Designing a minibinder against a bacterial GyrI-like domain-containing protein

Target sequence: MNVDILTKASFSVIGKEGSGLASDGMQWVPPLWREAEAHFDEIAQLAKYDDQGRILGLWGAMTDPGHAFKPWASHGKYLAGVEVEHGAEAPVGWCQWTIPAFRFVVAPCSKADYASVFHAVLDEYFPAHGHVLAGAVQECYADGGGDTLALYFPIERL

Starting binder sequence: SEEERAREAYRRAREELRRALERSEERSPEEAKREIAEALRRYLEAKAEAEGPDDGRAYYYVWAFSMYLSSGFYLLEGLRELARLYLR

Folding the sequences together gives this model.
């Protein structure tokens, strides 16, 4: 499988936050995206955009219940949102997260590949290269990219 | 102990997954998909409990499998391949 390794500085996201069981994620996570999409006009001026007016970072951000950006345990927190400038303030009804700086292994993925990509990265690539998961996995969707995404697997907290 | 119970549950869930995979040859495609998917879900959860809350990555397999199932793009042979992969 082809992956990239990159360093990403700390960055901020504004979105709709929820929490729940990892095993129930498909019950409590999709509603967060629906709410964020339905009310996007409330934060559209805060989002970062590329040259073509597309949202630069659509993040499914994840953290542990203690909000330390540790991997999920049986429970986790999720934020469905968009990348913003540092210091942007979330309006009422929205949450702001600042994701710490990490070095990431970045893997392309789709919903159909999701389980196999996690296995290939965590059970094959990581042992082969001496990596250990150093933080919460992050999802990055392309604006207009449908069900495709990039998975950001932290290997070093900076 | 709680650790021993978790490891026993993991061993049982692994054996149940193996049996579901083997029985799939004798089931309709839809029954086989349902049985393997349920056995995989139980296996991944038991694995996460046994290998530990302290590992930090264990529940991502549980989450990732639920995302895969939500895609609607899984086939019986895909589920068999995942089962063989985890049973290795």
């Amino acid at each position: 499988m082809n992956v990239d390794i990159l360093t990403k500085a700390s960055f901020s996201v504004i979105g709709k936050e929820g929490s729940g069981l990892a095993s129930d994620g498909m019950q409590w996570v999709p509603p967060l995206w629906r709410e964020a999409e339905a009310h996007f006009d409330e934060i559209a001026q805060l989002a970062k955009y590329d040259d073509q007016g597309r949202i630069l970072g659509l993040w499914g951000a994840m953290t542990d219940p203690g909000h330390a950006f540790k991997p999920w345990a049986s429970h986790g927190k999720y934020l469905a949102g968009v990348e913003v400038e540092h210091g942007a303030e979330a309006p009422v009804g929205w949450c702001q997260w600042t994701i710490p700086a990490f070095r990431f292994v970045v893997a392309p993925c789709s919903k159909a590949d999701y389980a196999s990509v996690f296995h290939a990265v965590l059970d094959e690539y990581f042992p082969a290269h001496g990596h250990v998961l150093a933080g919460a996995v992050q999802e990055c969707y392309a604006d207009g990219g449908g069900d495709t995404l990039a998975l950001y697997f932290p290997i070093e907290r900076l | 102990s709680e650790e021993e119970r978790a490891r026993e549950a993991y061993r049982r869930a692994r054996e149940e997954l193996r049996r579901a995979l083997e029985r799939s040859e004798e089931r309709s495609p839809e029954e086989a998909k349902r049985e393997i998917a349920e056995a995989l879900r139980r296996y991944l959860e038991a694995k996460a409990e046994a290998e530990g809350p302290d590992d930090g990555r264990a529940y991502y397999y549980v989450w990732a499998f639920s995302m895969y199932l939500s895609s609607g793009f899984y086939l019986l042979e895909g589920l068999r391949e995942l089962a063989r992969l985890y049973l290795r």

All structures and binding effects described here are predicted by computation, and none has been measured in a laboratory.

The first design changes the binder's Phe73 to Leu. Phe73 lies in a loop and makes no steady contact with the target. The change seems to hurt predicted binding badly. The variant has no reliable bound pose, and with no contact to lose, the interface does not explain why. The ring may help shape the binder's own loop. The starting design remains the reference, the best design so far, on which each new substitution is made.

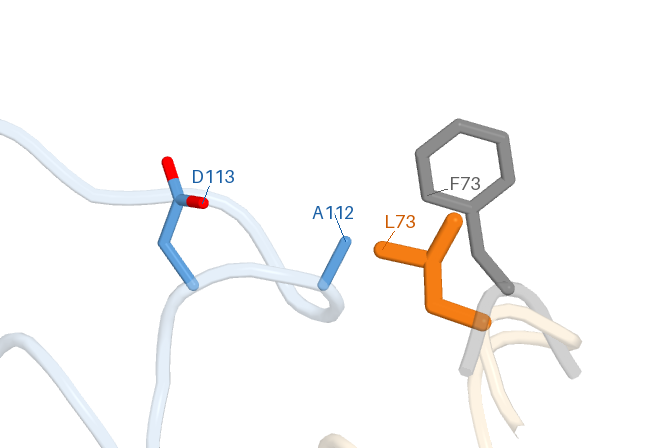
Phe73 to Leu near the target's Ala112 and Asp113, with the variant laid onto the earlier pose, the old side chain in gray, the new one in orange and target residues in blue. In every panel, a dashed line is a polar contact in that particular model; some don't hold up in repeat predictions, and the text doesn't count them.

Next comes Tyr59 to Gln, in the binder's third helix, where the tyrosine rests against Ala22, Ser74 and Ala73 in the target's loops. What this substitution produces in the model is much weaker binding. No convincing placement on the target emerges. A broad, flat ring can cover such small residues, and a thin, flexible glutamine probably cannot. Tyr59 stays.

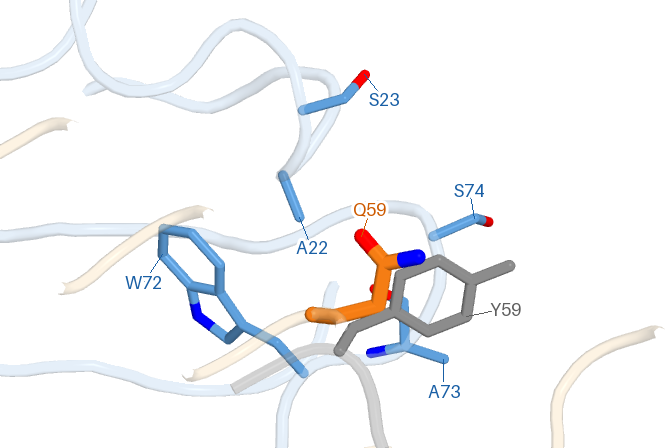
Tyr59 to Gln, with the target's Ala22, Ser23, Trp72, Ala73 and Ser74.

On the same helix, Tyr61 to Trp replaces a residue that packs against the target's Phe118 and Leu122 and hydrogen bonds to its Asp123. For this variant, predicted binding deteriorates sharply. The pose is too uncertain to read contacts from. Tryptophan is aromatic too, but it is wider and lacks the hydroxyl at the tip, so it may fail to combine packing with a bond to the aspartate. The reference is unchanged.

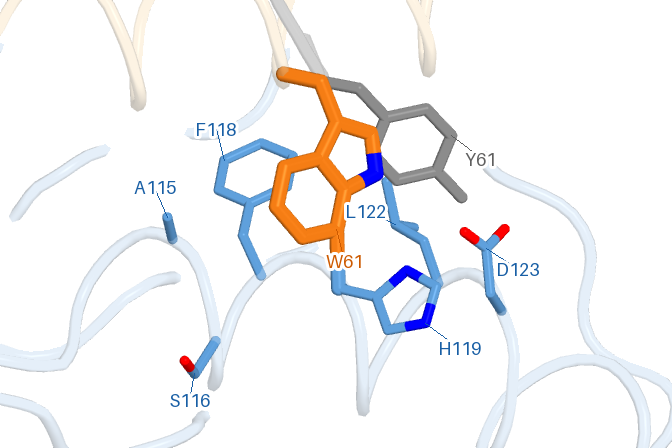
Tyr61 to Trp, with the target's Ala115, Ser116, Phe118, His119, Leu122 and Asp123.

In the binder's fourth helix, Leu85 leans on the target's His119, and the next design changes Leu85 to Ala. In this variant, the binder's modelled hold on the target is far stronger. Alanine still touches His119. Elsewhere, the binder's Phe73 reaches the target's Asp147, while the binder's Met67 loses touch with the target's Lys111. A smaller side chain may relieve crowding at the histidine and let the binder settle differently. Ala85 is carried forward in the new reference.

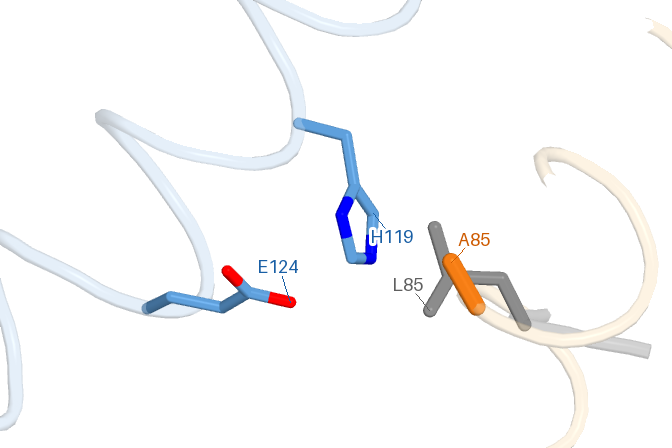
Leu85 to Ala, with the target's His119 and Glu124.

Val62 to Leu lengthens a third-helix side chain that lies against the target's Ser23. Its computed effect on binding, judged against the reference, is a large reduction. Leucine keeps the Ser23 contact, and the backbone of the binder's Ala85 gains a hydrogen bond to the target's His119, but the binder's Tyr61 no longer packs against the target's Asp123. Extra length may nudge the helix out of place, though these small changes hardly account for so large a loss. Val62 is kept.

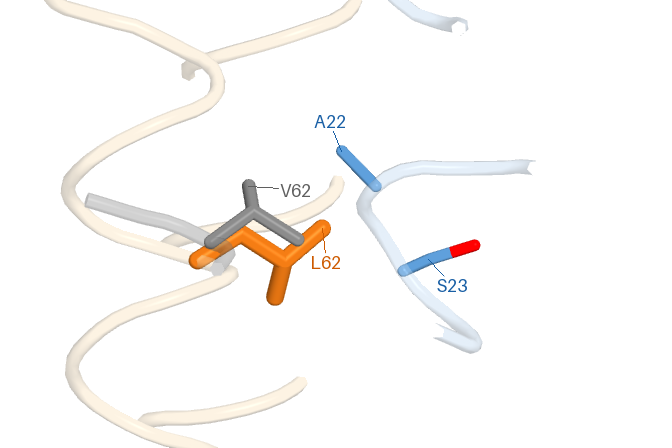
Val62 to Leu, with the target's Ala22 and Ser23.

Ser71 to Phe alters the far end of the third helix, where the serine touches the target's Lys111. The change seems to help predicted binding. The ring packs against both Lys111 and the target's Tyr114. Nearby, the binder's Ser66 gains hydrogen bonds to the backbone of the target's Ser23 and Gly25, and the binder's Met67 meets Gly25. A lysine's hydrocarbon stem and a tyrosine ring both make good partners for phenylalanine, which probably seats this end of the helix more firmly. Phe71 joins Ala85 in the reference.

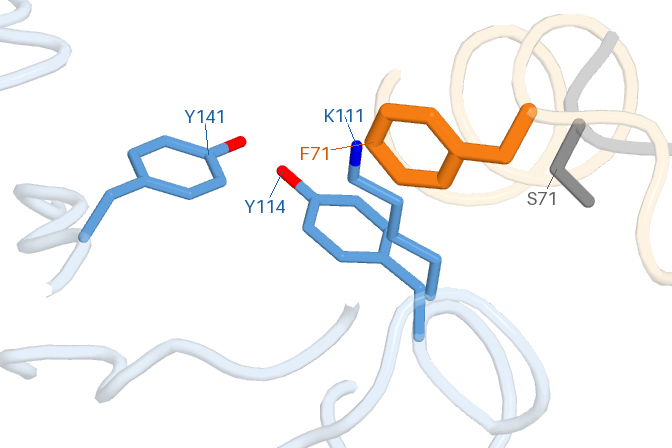
Ser71 to Phe, with the target's Lys111, Tyr114 and Tyr141.

The next substitution is Arg57 to Phe, near the start of that helix. The arginine packs against the target's Leu122, hydrogen bonds to its backbone and forms a salt bridge with the target's Asp123. What the substitution is predicted to produce is weaker binding. Phenylalanine keeps the Leu122 packing and adds the target's Leu133, but it can make neither polar interaction. The added hydrophobic contact apparently does not repay that loss, and Arg57 stays.

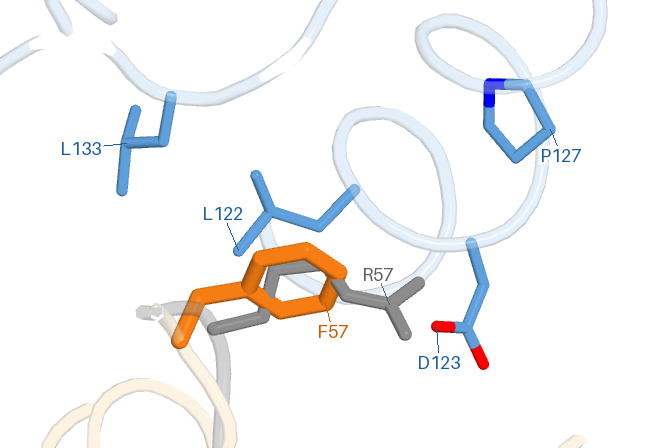
Arg57 to Phe, with the target's Leu122, Asp123, Pro127 and Leu133.

Tyr59 to Arg returns to the binder's tyrosine that, in the current reference, covers the target's Ala73 and Ser74. For this variant, computed binding deteriorates. Arginine touches the same residues, so the contacts alone give no explanation. Taken with the glutamine result, it suggests that this patch prefers a rigid aromatic surface to a flexible polar chain. The tyrosine is retained.

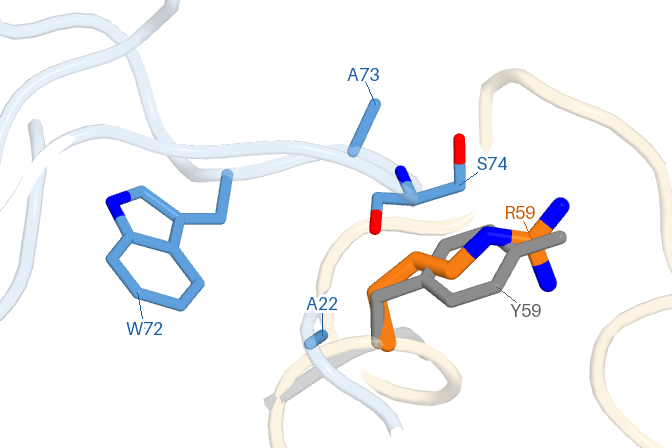
Tyr59 to Arg, with the target's Ala22, Trp72, Ala73 and Ser74.

Leu82 to Tyr changes a fourth-helix residue that sits against Ala115 and Ser116 on a target helix. In this variant, the binder's predicted hold is much weaker. Tyrosine keeps Ala115 but loses Ser116, and the binder's Arg57 gives up its hydrogen bond to the backbone of the target's Leu122. New contacts form from the binder's Glu45, Tyr61 and Val62 to the target's Ser23, His119 and Ala22, respectively. Such scattered changes suggest that the binder shifts to accommodate a ring where leucine fits better. Leu82 remains.

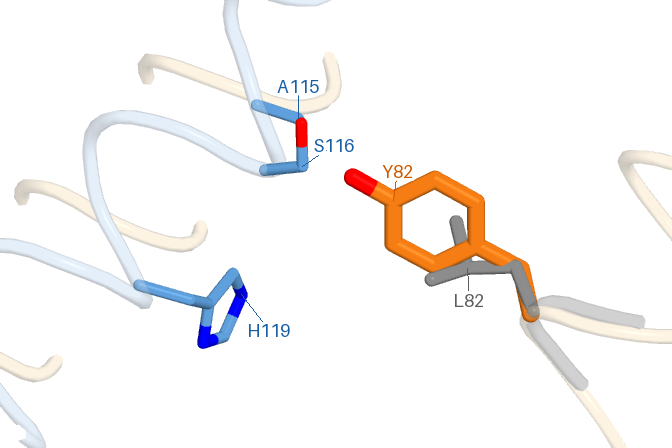
Leu82 to Tyr, with the old binder laid onto the new pose and the target's Ala115, Ser116 and His119 drawn.

One turn along the fourth helix, Tyr86 to Glu replaces a ring that packs against the target's His119. The modelled effect on binding, relative to the reference, is a steep reduction. Glutamate hydrogen bonds to the histidine instead, and the binder's Tyr61 now touches it as well. An exposed hydrogen bond has to compete with water, so it is probably a poor exchange for ring packing. Tyr86 stays.

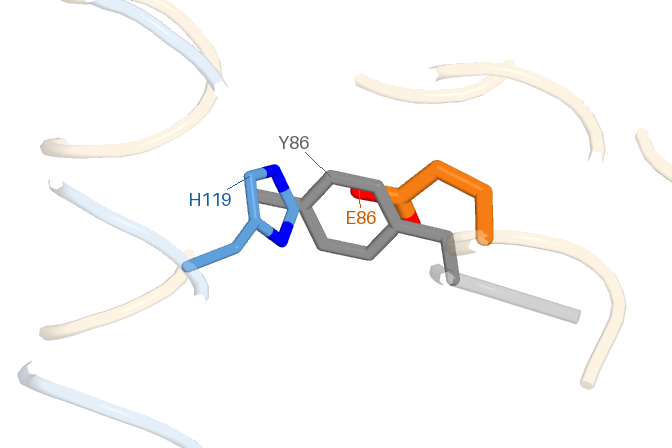
Tyr86 to Glu, with the target's His119.

Ala64 to Gln falls in the middle of the third helix, where the alanine's methyl group meets the target's Tyr114 and Phe118. The change seems to hurt predicted binding severely. The model finds no dependable pose for the complex. The likely reason is that the helix lies close to these aromatic rings, leaving little room for a longer side chain. Ala64 is kept.

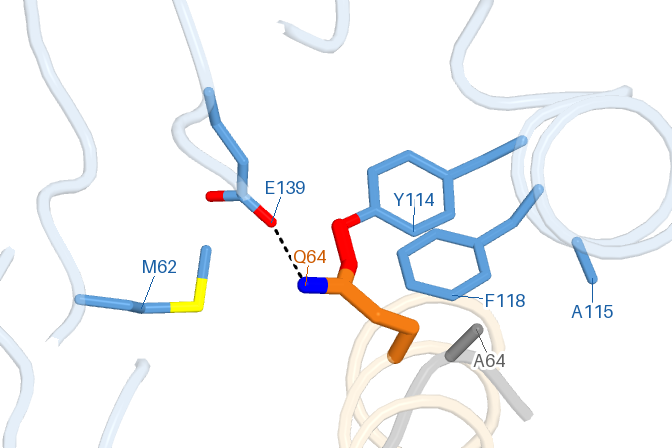
Ala64 to Gln, with the target's Met62, Tyr114, Ala115, Phe118 and Glu139.

Gly56 to Tyr adds a side chain at the start of the third helix, where the glycine only grazes the target's Pro71, Trp72 and Leu133. What this produces, by the prediction, is tighter binding. Tyrosine packs against Leu133 and hydrogen bonds to its backbone. The binder's Tyr60, Tyr61 and Val62 pick up the target's Leu122, His119 and Ala22, respectively, although the binder's Arg57 loses its backbone hydrogen bond to Leu122. The gain may come from filling unused space, from replacing a floppy glycine, or both. Tyr56 enters the reference alongside Phe71 and Ala85.

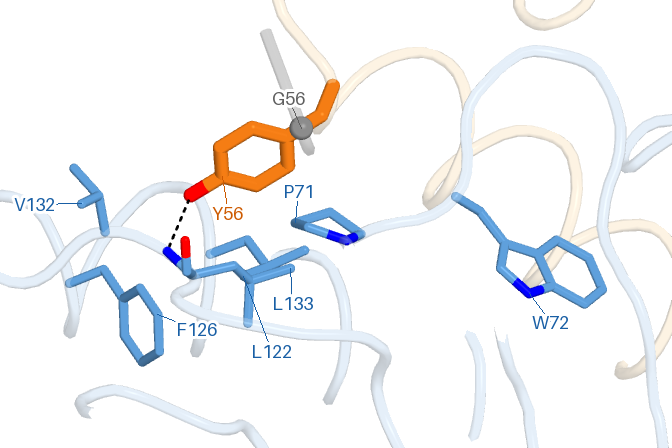
Gly56 to Tyr, with the target's Pro71, Trp72, Leu122, Phe126, Val132 and Leu133.

Tyr56 to Pro then replaces that tyrosine, with its packing and hydrogen bond at the target's Leu133. For this variant, predicted binding persists essentially unchanged. Proline packs against the target's Pro71 instead. The binder's Arg57 regains its bond to the Leu122 backbone and its Arg88 forms a salt bridge with the target's Glu124, while its Tyr60 and Tyr61 lose the contacts they had just gained. The tyrosine's hydrogen bond thus looks dispensable. Both residues offer a ring for packing and are less flexible than glycine, which may be what matters. With no clear gain, the reference keeps Tyr56.

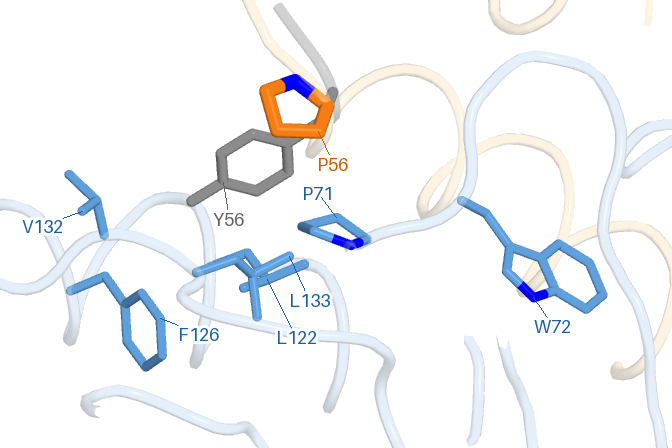
Tyr56 to Pro, with the target's Pro71, Trp72, Leu122, Phe126, Val132 and Leu133.

The following design changes the binder's Tyr61 to Leu. This tyrosine now packs against the target's His119 and Leu122 and hydrogen bonds to both the side chain and backbone of Asp123. In the variant, the binder's computed hold is far weaker. Leucine touches only the target's Phe118. The binder's Tyr60 and Val62 lose the target's Leu122 and Ala22, while its Tyr56 gains Pro71. Since both a larger and a smaller replacement fare badly, the site probably depends on tyrosine's particular reach and hydroxyl. Tyr61 stays.

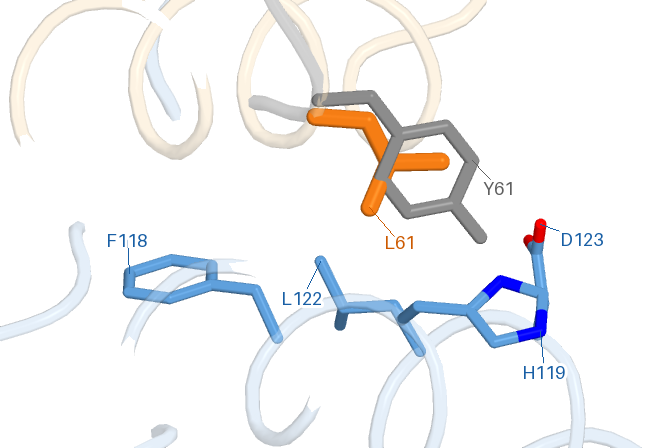
Tyr61 to Leu, with the target's Phe118, His119, Leu122 and Asp123.

Arg57 to Tyr replaces the binder's arginine that still lies against the target's Leu122 and pairs with its Asp123. The predicted effect on binding, measured against the reference, is a reduction. The new tyrosine packs against Leu122 and Leu133 and hydrogen bonds to the Leu133 backbone. In doing so it takes over from the binder's Tyr56, which moves to the target's Pro71, and the binder's Tyr60 loses Leu122. As with phenylalanine, the salt bridge is gone, which points to the positive charge as the useful feature. Arg57 is retained.

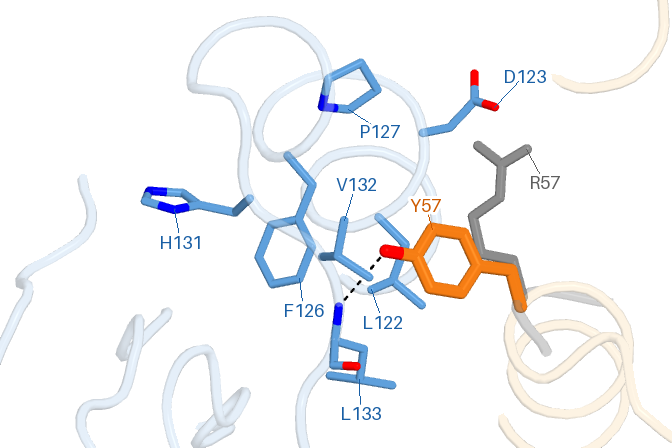
Arg57 to Tyr, with the target's Leu122, Asp123, Phe126, Pro127, His131, Val132 and Leu133.

Leu82 to Trp revisits the binder's leucine that rests on the target's Ala115 and Ser116. The change seems to hurt binding in the model. Tryptophan keeps both contacts and adds the target's His119. The binder's Glu45, Tyr56 and Tyr61 also gain contacts, but its Tyr60 loses the target's Leu122 and Tyr61 loses its bond to the Asp123 backbone. As with tyrosine here, a ring appears to disturb the fit elsewhere, though size alone cannot be the reason, since the larger ring costs less against its reference. Leu82 stays.

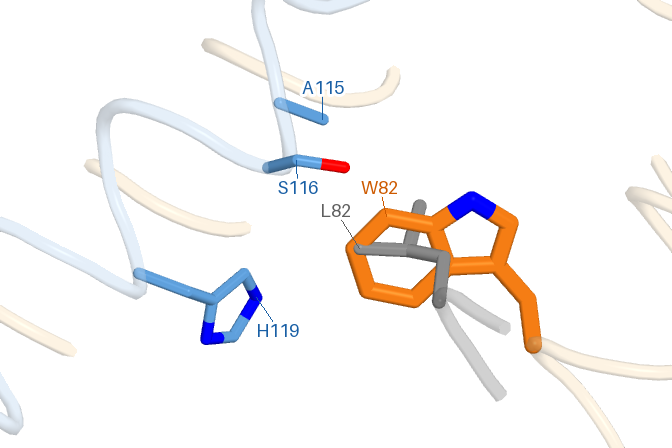
Leu82 to Trp, with the target's Ala115, Ser116 and His119.

Ala64 to Trp puts a large aromatic group where the binder's alanine meets the target's Tyr114 and Phe118. What this substitution produces in the prediction is much weaker binding. No trustworthy pose is found. Polar glutamine and largely hydrophobic tryptophan give the same result, so lack of space is the likeliest cause. Ala64 remains.

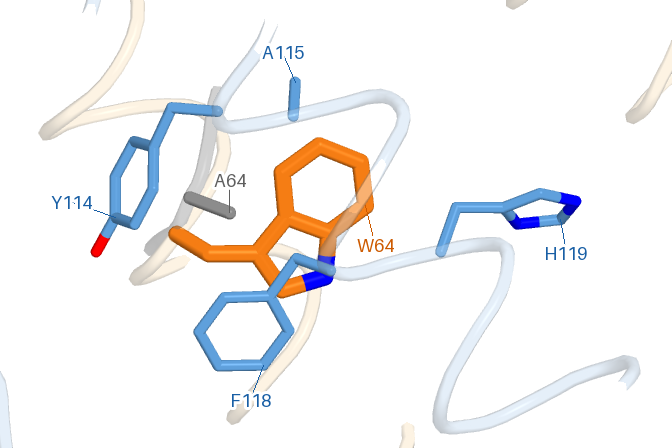
Ala64 to Trp, with the target's Tyr114, Ala115, Phe118 and His119.

The best design overall carries Gly56 to Tyr, Ser71 to Phe and Leu85 to Ala. It is predicted to bind far better than the starting design, and its interface is modelled with confidence.

Final binder sequence: SEEERAREAYRRAREELRRALERSEERSPEEAKREIAEALRRYLEAKAEAEGPDDYRAYYYVWAFSMYLSFGFYLLEGLRELARAYLR

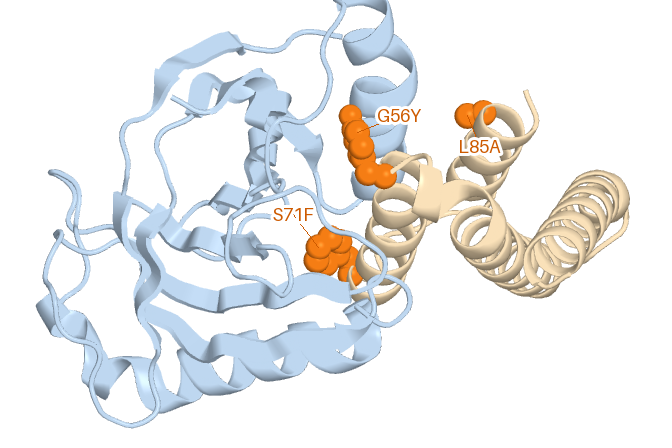
The final complex, with the target in pale blue, the binder in pale orange and the side chains that differ from the start as orange spheres.

The predictions favor a binder whose third helix carries most of the interface. At its center, Tyr60 packs among the target's Pro71, Trp72, Phe118, Leu122, Leu133 and Val137 and hydrogen bonds to the target's backbone. The binder's Trp63 lies among the target's Val29, Met62, Trp72, Tyr78 and Phe118 and bonds to Tyr114. Neither was substituted, so their importance is inferred from contacts alone. Around them, the binder does best with Arg57 and Tyr61 engaging the target's Asp123, an aromatic ring at 59, compact valine at 62 and tiny alanine at 64. There is room to build at the ends of this helix, with tyrosine or proline at 56 and phenylalanine at 71, and Phe73 is worth keeping in the loop beyond.

On the binder's fourth helix, the predictions favor leucine at 82 against the target's Ala115 and Ser116, a small residue at 85, and tyrosine at 86 against the target's His119. They argue against added bulk at binder positions 62 and 64, aromatic rings at 57 and 82, any loss of the tyrosine at 61, and flexible polar side chains in place of the rings at 59 and 86.